Designing an antibody against an AlpA family phage regulatory protein

A tryptophan projects from one of the helices in this site, offering a broad aromatic surface among polar and charged neighbors. The target is an AlpA family phage regulatory protein, or possibly one domain of it, from the Alteromonas/Salinimonas group. The binder is an antibody Fv. All the structures and binding effects described here come from calculation, and none has been measured.

Target: MQSSISILKQCEVLEITRQSSTTLWRQVKAGTFSPPIQIGAKATGYIKDEVNAVLTARSIGMPEKELKALVKKLVAQRKERANRLLETIAA

Starting design: VH: EVQLVESGGGLVQPGRSLRLSCAASGFTFSDFAMHWVRQAPGKGLEWVSGISPSGRIIDYADSVKGRFTISRDNAKNSLYLQMNSLRAEDTALYYCAKLEFFIGSEEDNEYYWGQGTLVTVSS VL: DIQMTQSPSSLSASVGDRVTITCRASQSIDEILNWFQHKPGKAPKLLIYGADELQSGVPSRFSGSGSGTDFTLTISSLQPEDFATYYCQQNKGLLPYTFGQGTKLEIK

The predicted pose of the binder on its target:
């Protein structure tokens, strides 16, 4: 059984991280936190597994350069998973 | 249209209690931390207290710790401040404020303040 | 608590002047500092967030700079409507927030 994608609201992310929205915005812009996804015309959310990956990396003191690379990888994995699913459906 | 409407201010004697309320509308109240900010006559803005969206994280300015209690009711879109053991220096205009925004949202990319409710603590 | 200290506490200036207000934090707040304008009888108005980001609808004569502990608000050419009290405010953590004591800008 494959895990489902869980989405966190921004407010849930802020409570988990104890950060303000401005701090989160700076981290997303800097590439040190996973960016939100659009789930509607005016609605965004964060993929829970990606938030957990970033928090885990921070808990072990991952250097900023490596953290940016992790975030790039997380975003790239979104496209890879989508492409694999679309190939399966197209058969 | 966002509205924050404070109420419950008034004249009270030192040592007494007062409860402030703030009714919110025009935004998803439960998505944002909420704050009380006050301004004493002739003085600057002072942050008093804040509460996280879920209500689980709360903090106070040192000047009010142990005397004031912030709370929220997300079902009623309401923020509260219970003020006990009031002192003359608590005399101020008290603002309810939304001091957060969502990244990339035009509707939630601003800070909002109420008109304030006046508390006068005098013997 | 993080203390925010503004300088000067008051300032007299003429229309057209360039005005600079500074704010110092007692410890690093990275770039997470806001500037507010407050006029009597009105709610405070956000001008700058994140130290240097201009809020929508705010005139470009306002600008902010700084990081760490030292921050500056600049008004490049003062207009009649700019006479107000200005506050810096830190919001690095979810809570607490802290305001500077304010800078009153008066017409000369």
């Amino acid at each position: 059984m494959q895990s489902s994608i869980s989405i966190l609201k921004q407010c849930e992310v802020l409570e988990i991280t104890r950060q303000s929205s401005t701090t989160l915005w700076r981290q997303v812009k800097a590439g040190t936190f996973s960016p939100p996804i659009q789930i509607g015309a005016k609605a965004t959310g964060y993929i829970k597994d990606e938030v957990n990956a970033v928090l885990t990396a921070r808990s072990i003191g991952m250097p900023e350069k490596e953290l940016k690379a992790l975030v790039k990888k997380l975003v790239a994995q979104r496209k890879e998973r989508a492409n694999r699913l679309l190939e399966t459906i197209a058969a | 249209e966002v509205q924050l409407v404070e109420s419950g201010g008034g004249l009270v004697q030192p040592g007494r209690s007062l409860r402030l309320s703030c009714a919110a509308s025009g935004f998803t109240f439960s998505d944002f931390a909420m704050h009380w900010v006050r301004q004493a006559p002739g003085k600057g803005l002072e942050w008093v207290s804040g509460i996280s969206p879920s209500g689980r994280i709360i903090d106070y300015a040192d000047s009010v710790k142990g005397r004031f209690t912030i709370s929220r009711d997300n079902a009623k879109n309401s923020l509260y401040l219970q003020m006990n053991s009031l002192r003359a220096e608590d005399t101020a205009l008290y603002y309810c404020a939304k001091l957060e925004f969502f990244i990339g949202s035009e509707e939630d990319n601003e800070y909002y303040w109420g008109q304030g409710t006046l508390v006068t603590v005098s013997s | 608590d993080i203390q925010m200290t503004q300088s000067p506490s008051s300032l007299s200036a003429s229309v057209g002047d360039r005005v600079t207000i500074t704010c110092r934090a007692s410890q690093s707040i990275d770039e997470i500092l806001n500037w507010f304008q407050h006029k009597p009888g009105k709610a405070p108005k956000l001008l700058i967030y994140g130290a240097d980001e201009l809020q929508s609808g705010v005139p470009s004569r306002f600008s902010g700079s700084g990081s760490g502990t030292d921050f500056t608000l600049t008004i490049s050419s003062l207009q009649p409507e700019d006479f107000a009290t200005y506050y810096c405010q830190q919001n690095k953590g979810l809570l607490p927030y802290t305001f500077g004591q304010g800078t009153k800008l008066e017409i000369k």

Binder residues carry the prefix H: for the heavy chain or L: for the light chain, and target residues, such as the tryptophan W25, carry none. Numbering runs sequentially along each chain and follows no antibody scheme. At the outset, the heavy chain's CDR-H2 loop faces E15, CDR-H3 reaches Q10, W25 and K42, and the light chain covers much of the stretch from R18 to K29. Each mutant is built on and compared with the template, meaning the best design so far.

1. The first mutant combines E to K at position H:100 with N to Y at position L:91, and comes out far behind in the prediction. In the template, H:E100 rests against S21, while L:N91 touches S20 and makes a backbone hydrogen bond with it. The mutant has no reliable modelled pose, so the charge reversal and the added bulk both remain suspects. Neither swap is kept.

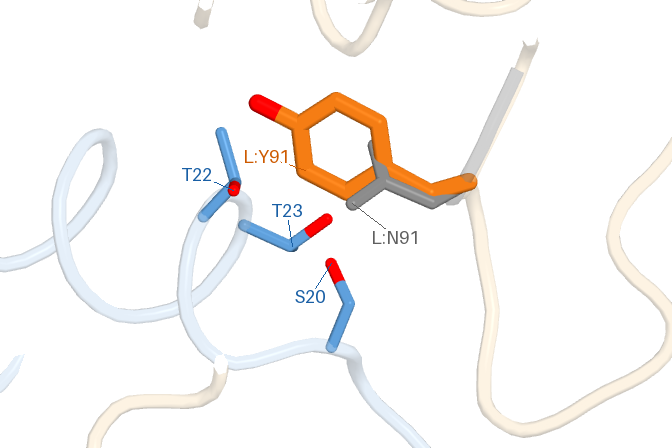
N to Y at position L:91, overlaid on the earlier design's pose near S20, T22 and T23, with the old side chain gray, the new one orange and the target's residues blue. These views use one predicted model apiece and draw its polar contacts as dashes; only those that persist from model to model count as bonds in the text.

2. Swapping I to L at position L:32 and G to Q at position L:50 is predicted to be very harmful. L:I32 lies against T22 and R26, and the backbone of L:G50 hydrogen-bonds to R26. A glutamine may crowd a spot that glycine leaves open, but the mutant cannot be placed with confidence, so this is conjecture. The template stands.

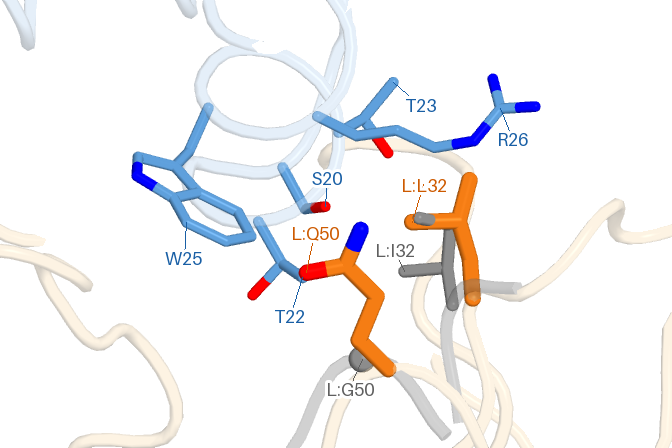
I to L at position L:32 and G to Q at position L:50, with S20, T22, T23, W25 and R26.

3. I to K at position H:57, F to E at position H:102 and I to G at position L:32 are together disfavored by the calculation. H:I57 touches E15 and R18, whereas lysine brings a positive charge close to R18. L:G32 gives up the contacts with T22 and R26, and L:K92 loses a backbone hydrogen bond to S20. H:E102 keeps the phenylalanine's contact with Q10 and adds a hydrogen bond to T44, a gain the losses may mask. The mutant is dropped.

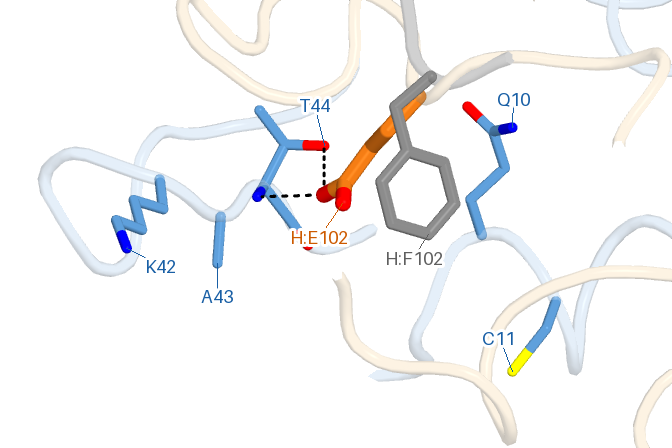
F to E at position H:102, with Q10, C11, K42, A43 and T44.

4. With S to T at position H:54 and E to Y at position H:100, the mutant falls far behind in the prediction. H:S54 hydrogen-bonds to E15 in the template, and H:E100 sits by S21. No dependable pose emerges to show what replaces these contacts. The swaps are set aside, though we note that H:100 again figures in a large setback.

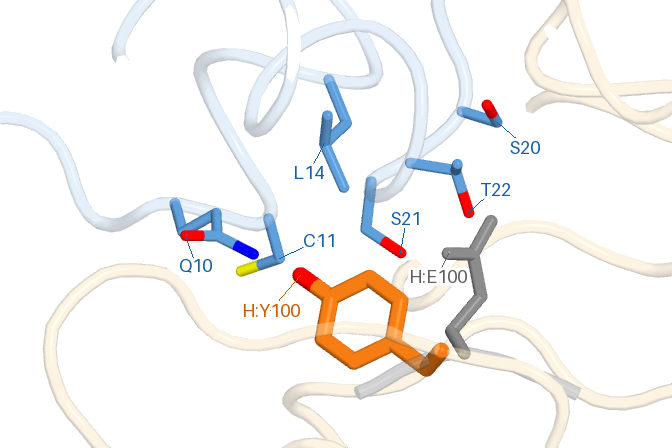
E to Y at position H:100, with Q10, C11, L14, S20, S21 and T22.

5. The swaps S to H at position H:52, F to E at position H:102 and E to G at position L:31 are favored by the calculation. H:H52 leans on E15 without the serine's hydrogen bond. H:E102 trades contact with Q10 for hydrogen bonds to the side chain and backbone of T44, and H:I103 now reaches P36 and T44. L:G31 bonds to R26 through its backbone, where glutamate only grazed it, although L:D52 loses its salt bridge to R26. Firmer anchoring of CDR-H3 may explain the gain, but credit cannot be divided. This mutant becomes the template.

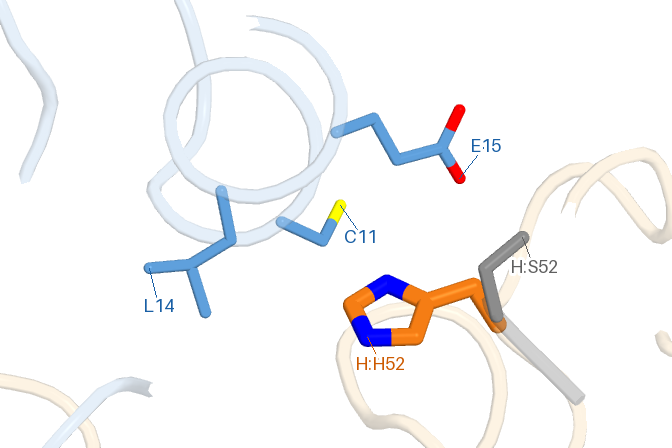
S to H at position H:52, with C11, L14 and E15.

6. Next, I to V at position H:103, G to E at position L:31 and K to Y at position L:92 are predicted to be harmful. Valine still fits against L24, W25 and P36 and also touches V28, but the backbone bond to T44 goes. L:E31 contacts R26 without glycine's hydrogen bond, and L:Y92 lacks the lysine's backbone bond to T23. With L:L94 also losing its backbone bond to R18, scattered polar losses seem the likely cause. The template is unchanged.

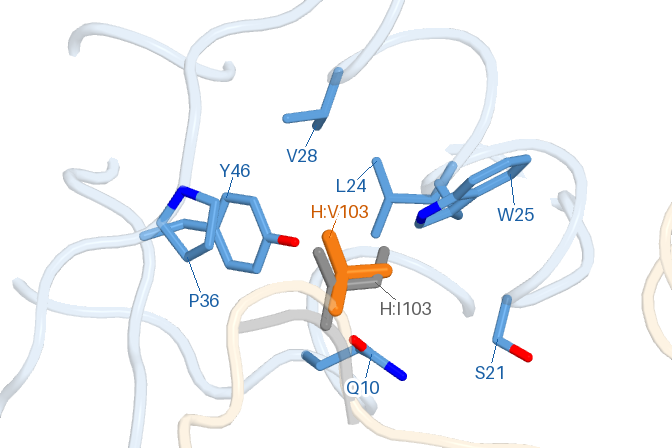
I to V at position H:103, with Q10, S21, L24, W25, V28, P36 and Y46.

7. A lone swap, P to S at position H:53, is predicted to be helpful. Both residues touch C11, so the direct contact explains little. Elsewhere, H:F101 gains a backbone hydrogen bond to S21. Releasing proline's constraint on CDR-H2 may let the heavy chain settle more comfortably. The serine enters the template.

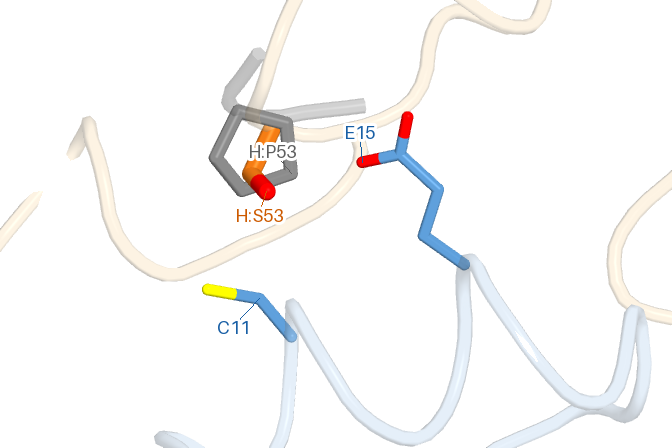
P to S at position H:53, with C11 and E15.

8. The pairing of I to S at position L:32 with E to D at position L:53 comes out ahead in the prediction. Isoleucine lies against T22, T23 and R26, while the smaller serine hydrogen-bonds to T23. L:D53 preserves the contact with W25 and the salt bridge to K29. L:N91 gains a backbone bond to T23, H:F101 reaches T22 and H:E100 reaches L14, though L:K92 lets go of S20. A small polar group plausibly suits these threonines, but neither swap is tested alone. Both carry forward.

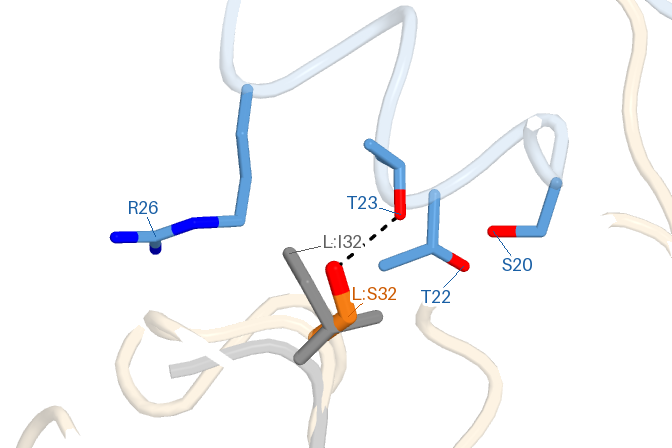
I to S at position L:32, with S20, T22, T23 and R26.

9. The calculation disfavors the combination of Y to L at position L:49, G to D at position L:50 and D to L at position L:52. The framework tyrosine lies against W25, but leucine meets T22 instead. L:D50 forms a salt bridge to R26 in place of glycine's backbone bond, and L:L52 turns a marginal contact into none. L:D53 loses its bridge to K29, and L:N91 its bond to T23. The new ion pair apparently cannot repay these losses, and the template stays.

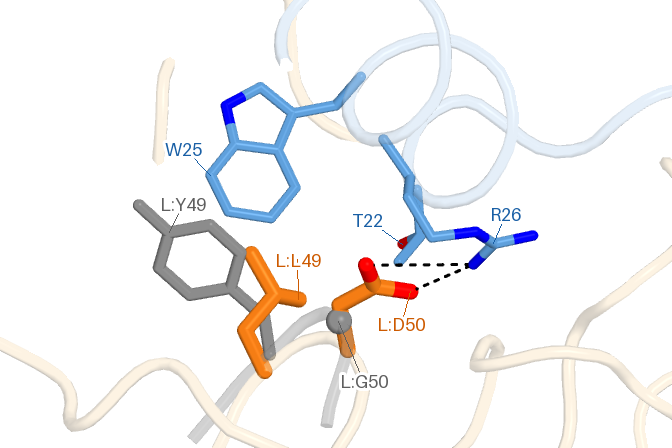
G to D at position L:50 and Y to L at position L:49, with T22, W25 and R26.

10. D to E at position H:31 is predicted to be harmless, leaving the result about level. Either acid forms a salt bridge with K9, whose flexible side chain probably accommodates the difference in length. The template retains aspartate.

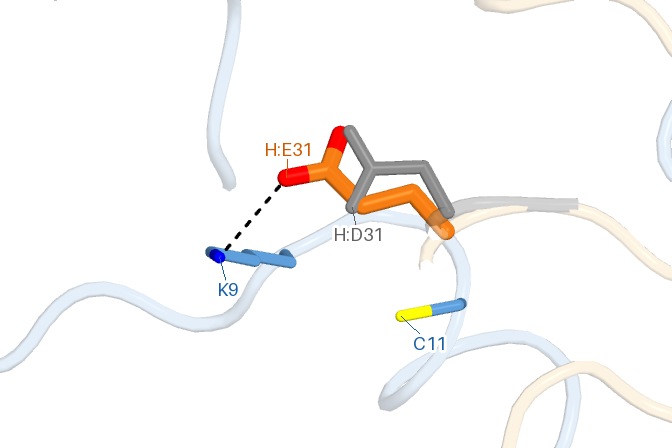
D to E at position H:31, with K9 and C11.

11. A mutant carrying E to P at position H:102, I to G at position H:103 and E to D at position H:107 comes out behind in the prediction. Proline forfeits the hydrogen bonds to T44. Glycine keeps the backbone bonds to Q10 and T44 but has no side chain to set against L24, W25 and P36. The shorter acid loses K42, and H:G104 loses its backbone bond to Q38. The loop seems to need its side chains as well as its backbone, and these swaps go no further.

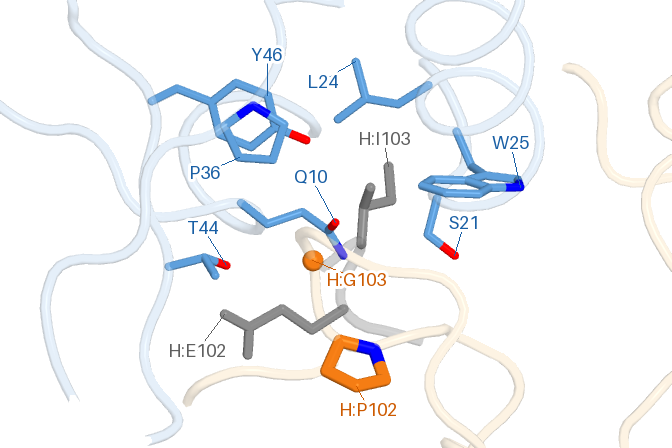
I to G at position H:103 and E to P at position H:102, with Q10, S21, L24, W25, P36, T44 and Y46.

12. H to S at position H:52, E to F at position H:102 and G to E at position L:31 are jointly predicted to be harmful. In this template, histidine hydrogen-bonds to the backbone of C11 and touches C11, L14 and E15, while serine engages only E15. Phenylalanine exchanges the T44 bonds for contact with Q10, and L:E31 rests on R26. Although CDR-H2 gains hydrogen bonds to E15, undoing the swaps of mutant 5 supports their value as a set. They stay in the template.

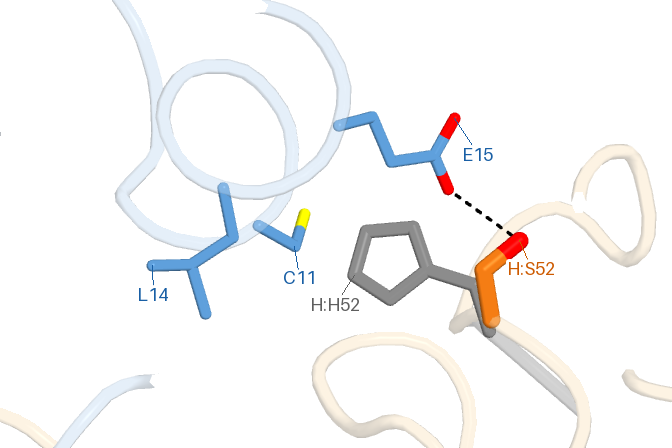
H to S at position H:52, with C11, L14 and E15.

13. On its own, S to E at position L:32 is strongly disfavored by the calculation. Glutamate keeps a hydrogen bond to T23, adds one to its backbone and presses against it. Meanwhile L:K92 loses its bond to T23, and H:E100 loses L14. These contacts hardly explain so large a drop, though confining a longer, charged group here may be costly. Serine remains.

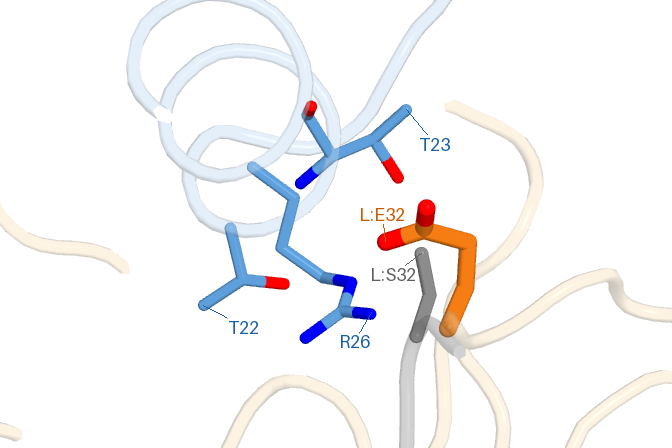
S to E at position L:32, with T22, T23 and R26.

14. Changing E to L at position H:100 puts the mutant far behind in the prediction. Leucine touches S21 where glutamate touches L14, and H:E102 loses its bond to the backbone of T44. Since lysine and tyrosine here also accompany large setbacks, the glutamate may help hold CDR-H3 in shape. It has no salt bridge to the target that would explain its importance. The template keeps it.

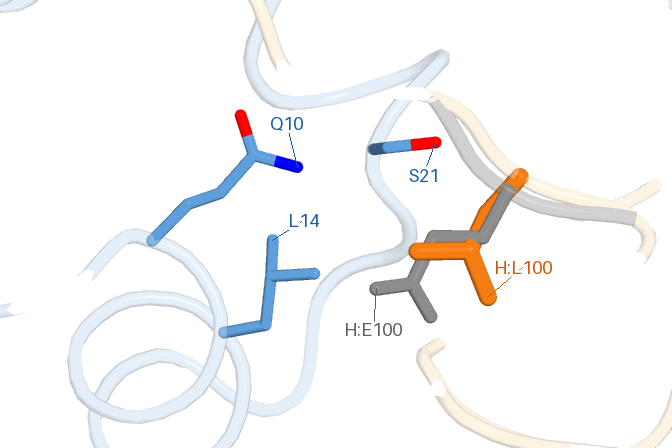
E to L at position H:100, with Q10, L14 and S21.

15. G to S at position L:31, K to Y at position L:92 and Y to F at position L:97 are predicted to be very harmful together. Serine sits closer against R26 than glycine, L:Y92 retains the backbone bond to T23, and L:F97 loses a faint contact with S20. L:N91 loses its bond to T23, yet L:D52 and L:D53 gain salt bridges to R26. The contacts leave the size of the effect unexplained, and no swap is adopted.

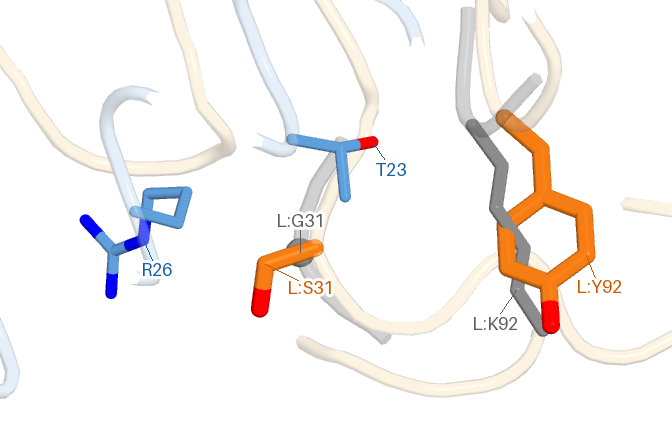
K to Y at position L:92 and G to S at position L:31, with T23 and R26.

16. The calculation strongly disfavors E to F at position H:100 combined with G to S at position L:31 and L to M at position L:94. In the template, H:E100 touches L14, L:G31 grazes R26, and L:L94 nestles among L14, R18 and Q19 with a backbone bond to R18. The mutant yields no trustworthy pose. Losing H:E100 could be enough, given mutant 14, so we learn little about methionine. The template stands.

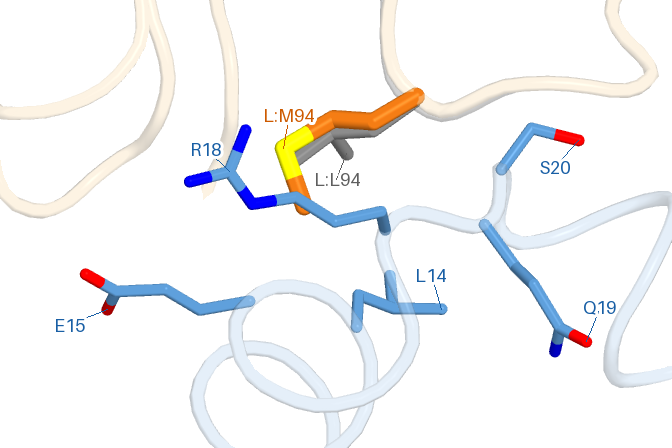
L to M at position L:94, with L14, E15, R18, Q19 and S20.

The best design overall is mutant 8, which comes out far ahead of the start in the prediction and has a confidently modelled interface. Its acquired residues are H:H52, H:S53, H:E102, L:G31, L:S32 and L:D53.

Final design: VH: EVQLVESGGGLVQPGRSLRLSCAASGFTFSDFAMHWVRQAPGKGLEWVSGIHSSGRIIDYADSVKGRFTISRDNAKNSLYLQMNSLRAEDTALYYCAKLEFEIGSEEDNEYYWGQGTLVTVSS VL: DIQMTQSPSSLSASVGDRVTITCRASQSIDGSLNWFQHKPGKAPKLLIYGADDLQSGVPSRFSGSGSGTDFTLTISSLQPEDFATYYCQQNKGLLPYTFGQGTKLEIK

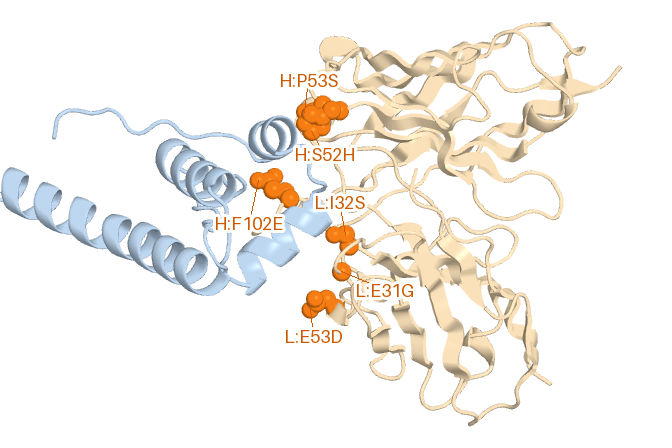
The whole final complex, with the target pale blue, the binder pale orange and the side chains that differ from the start as orange spheres.

What does this target want from a binder? The predictions favor nonpolar cover around W25, supplied by H:F101, H:I103 and L:Y49, with the isoleucine extending to L24 and P36. Around that center, they favor a CDR-H3 whose backbone bonds to Q10, S21, Q38 and T44, with glutamate at H:102 to engage T44 and glutamate retained at H:100. Acids meet the outlying lysines: either D or E at H:31 for K9, H:E107 for K42 and L:D53 for K29.

Near C11, L14 and E15, the favored design has histidine at H:52 and serine in place of proline at H:53, while H:S54 and H:R56 give E15 polar partners. H:I57 and L:L94 lie against R18. Along S20 to R26, it uses compact residues: serine at L:32, asparagine at L:91 and glycine at L:31 and L:50. Many of these preferences rest on grouped swaps or on the modelled contacts alone.

The clearest things to avoid, according to the predictions, are replacing H:E100 and putting glutamate at L:32. More tentatively, they argue against a positive charge beside R18, tyrosine at L:92 and trimming the side chains of CDR-H3. An added hydrogen bond or salt bridge is no guarantee of a predicted gain, so judge each swap by what happens across the whole interface.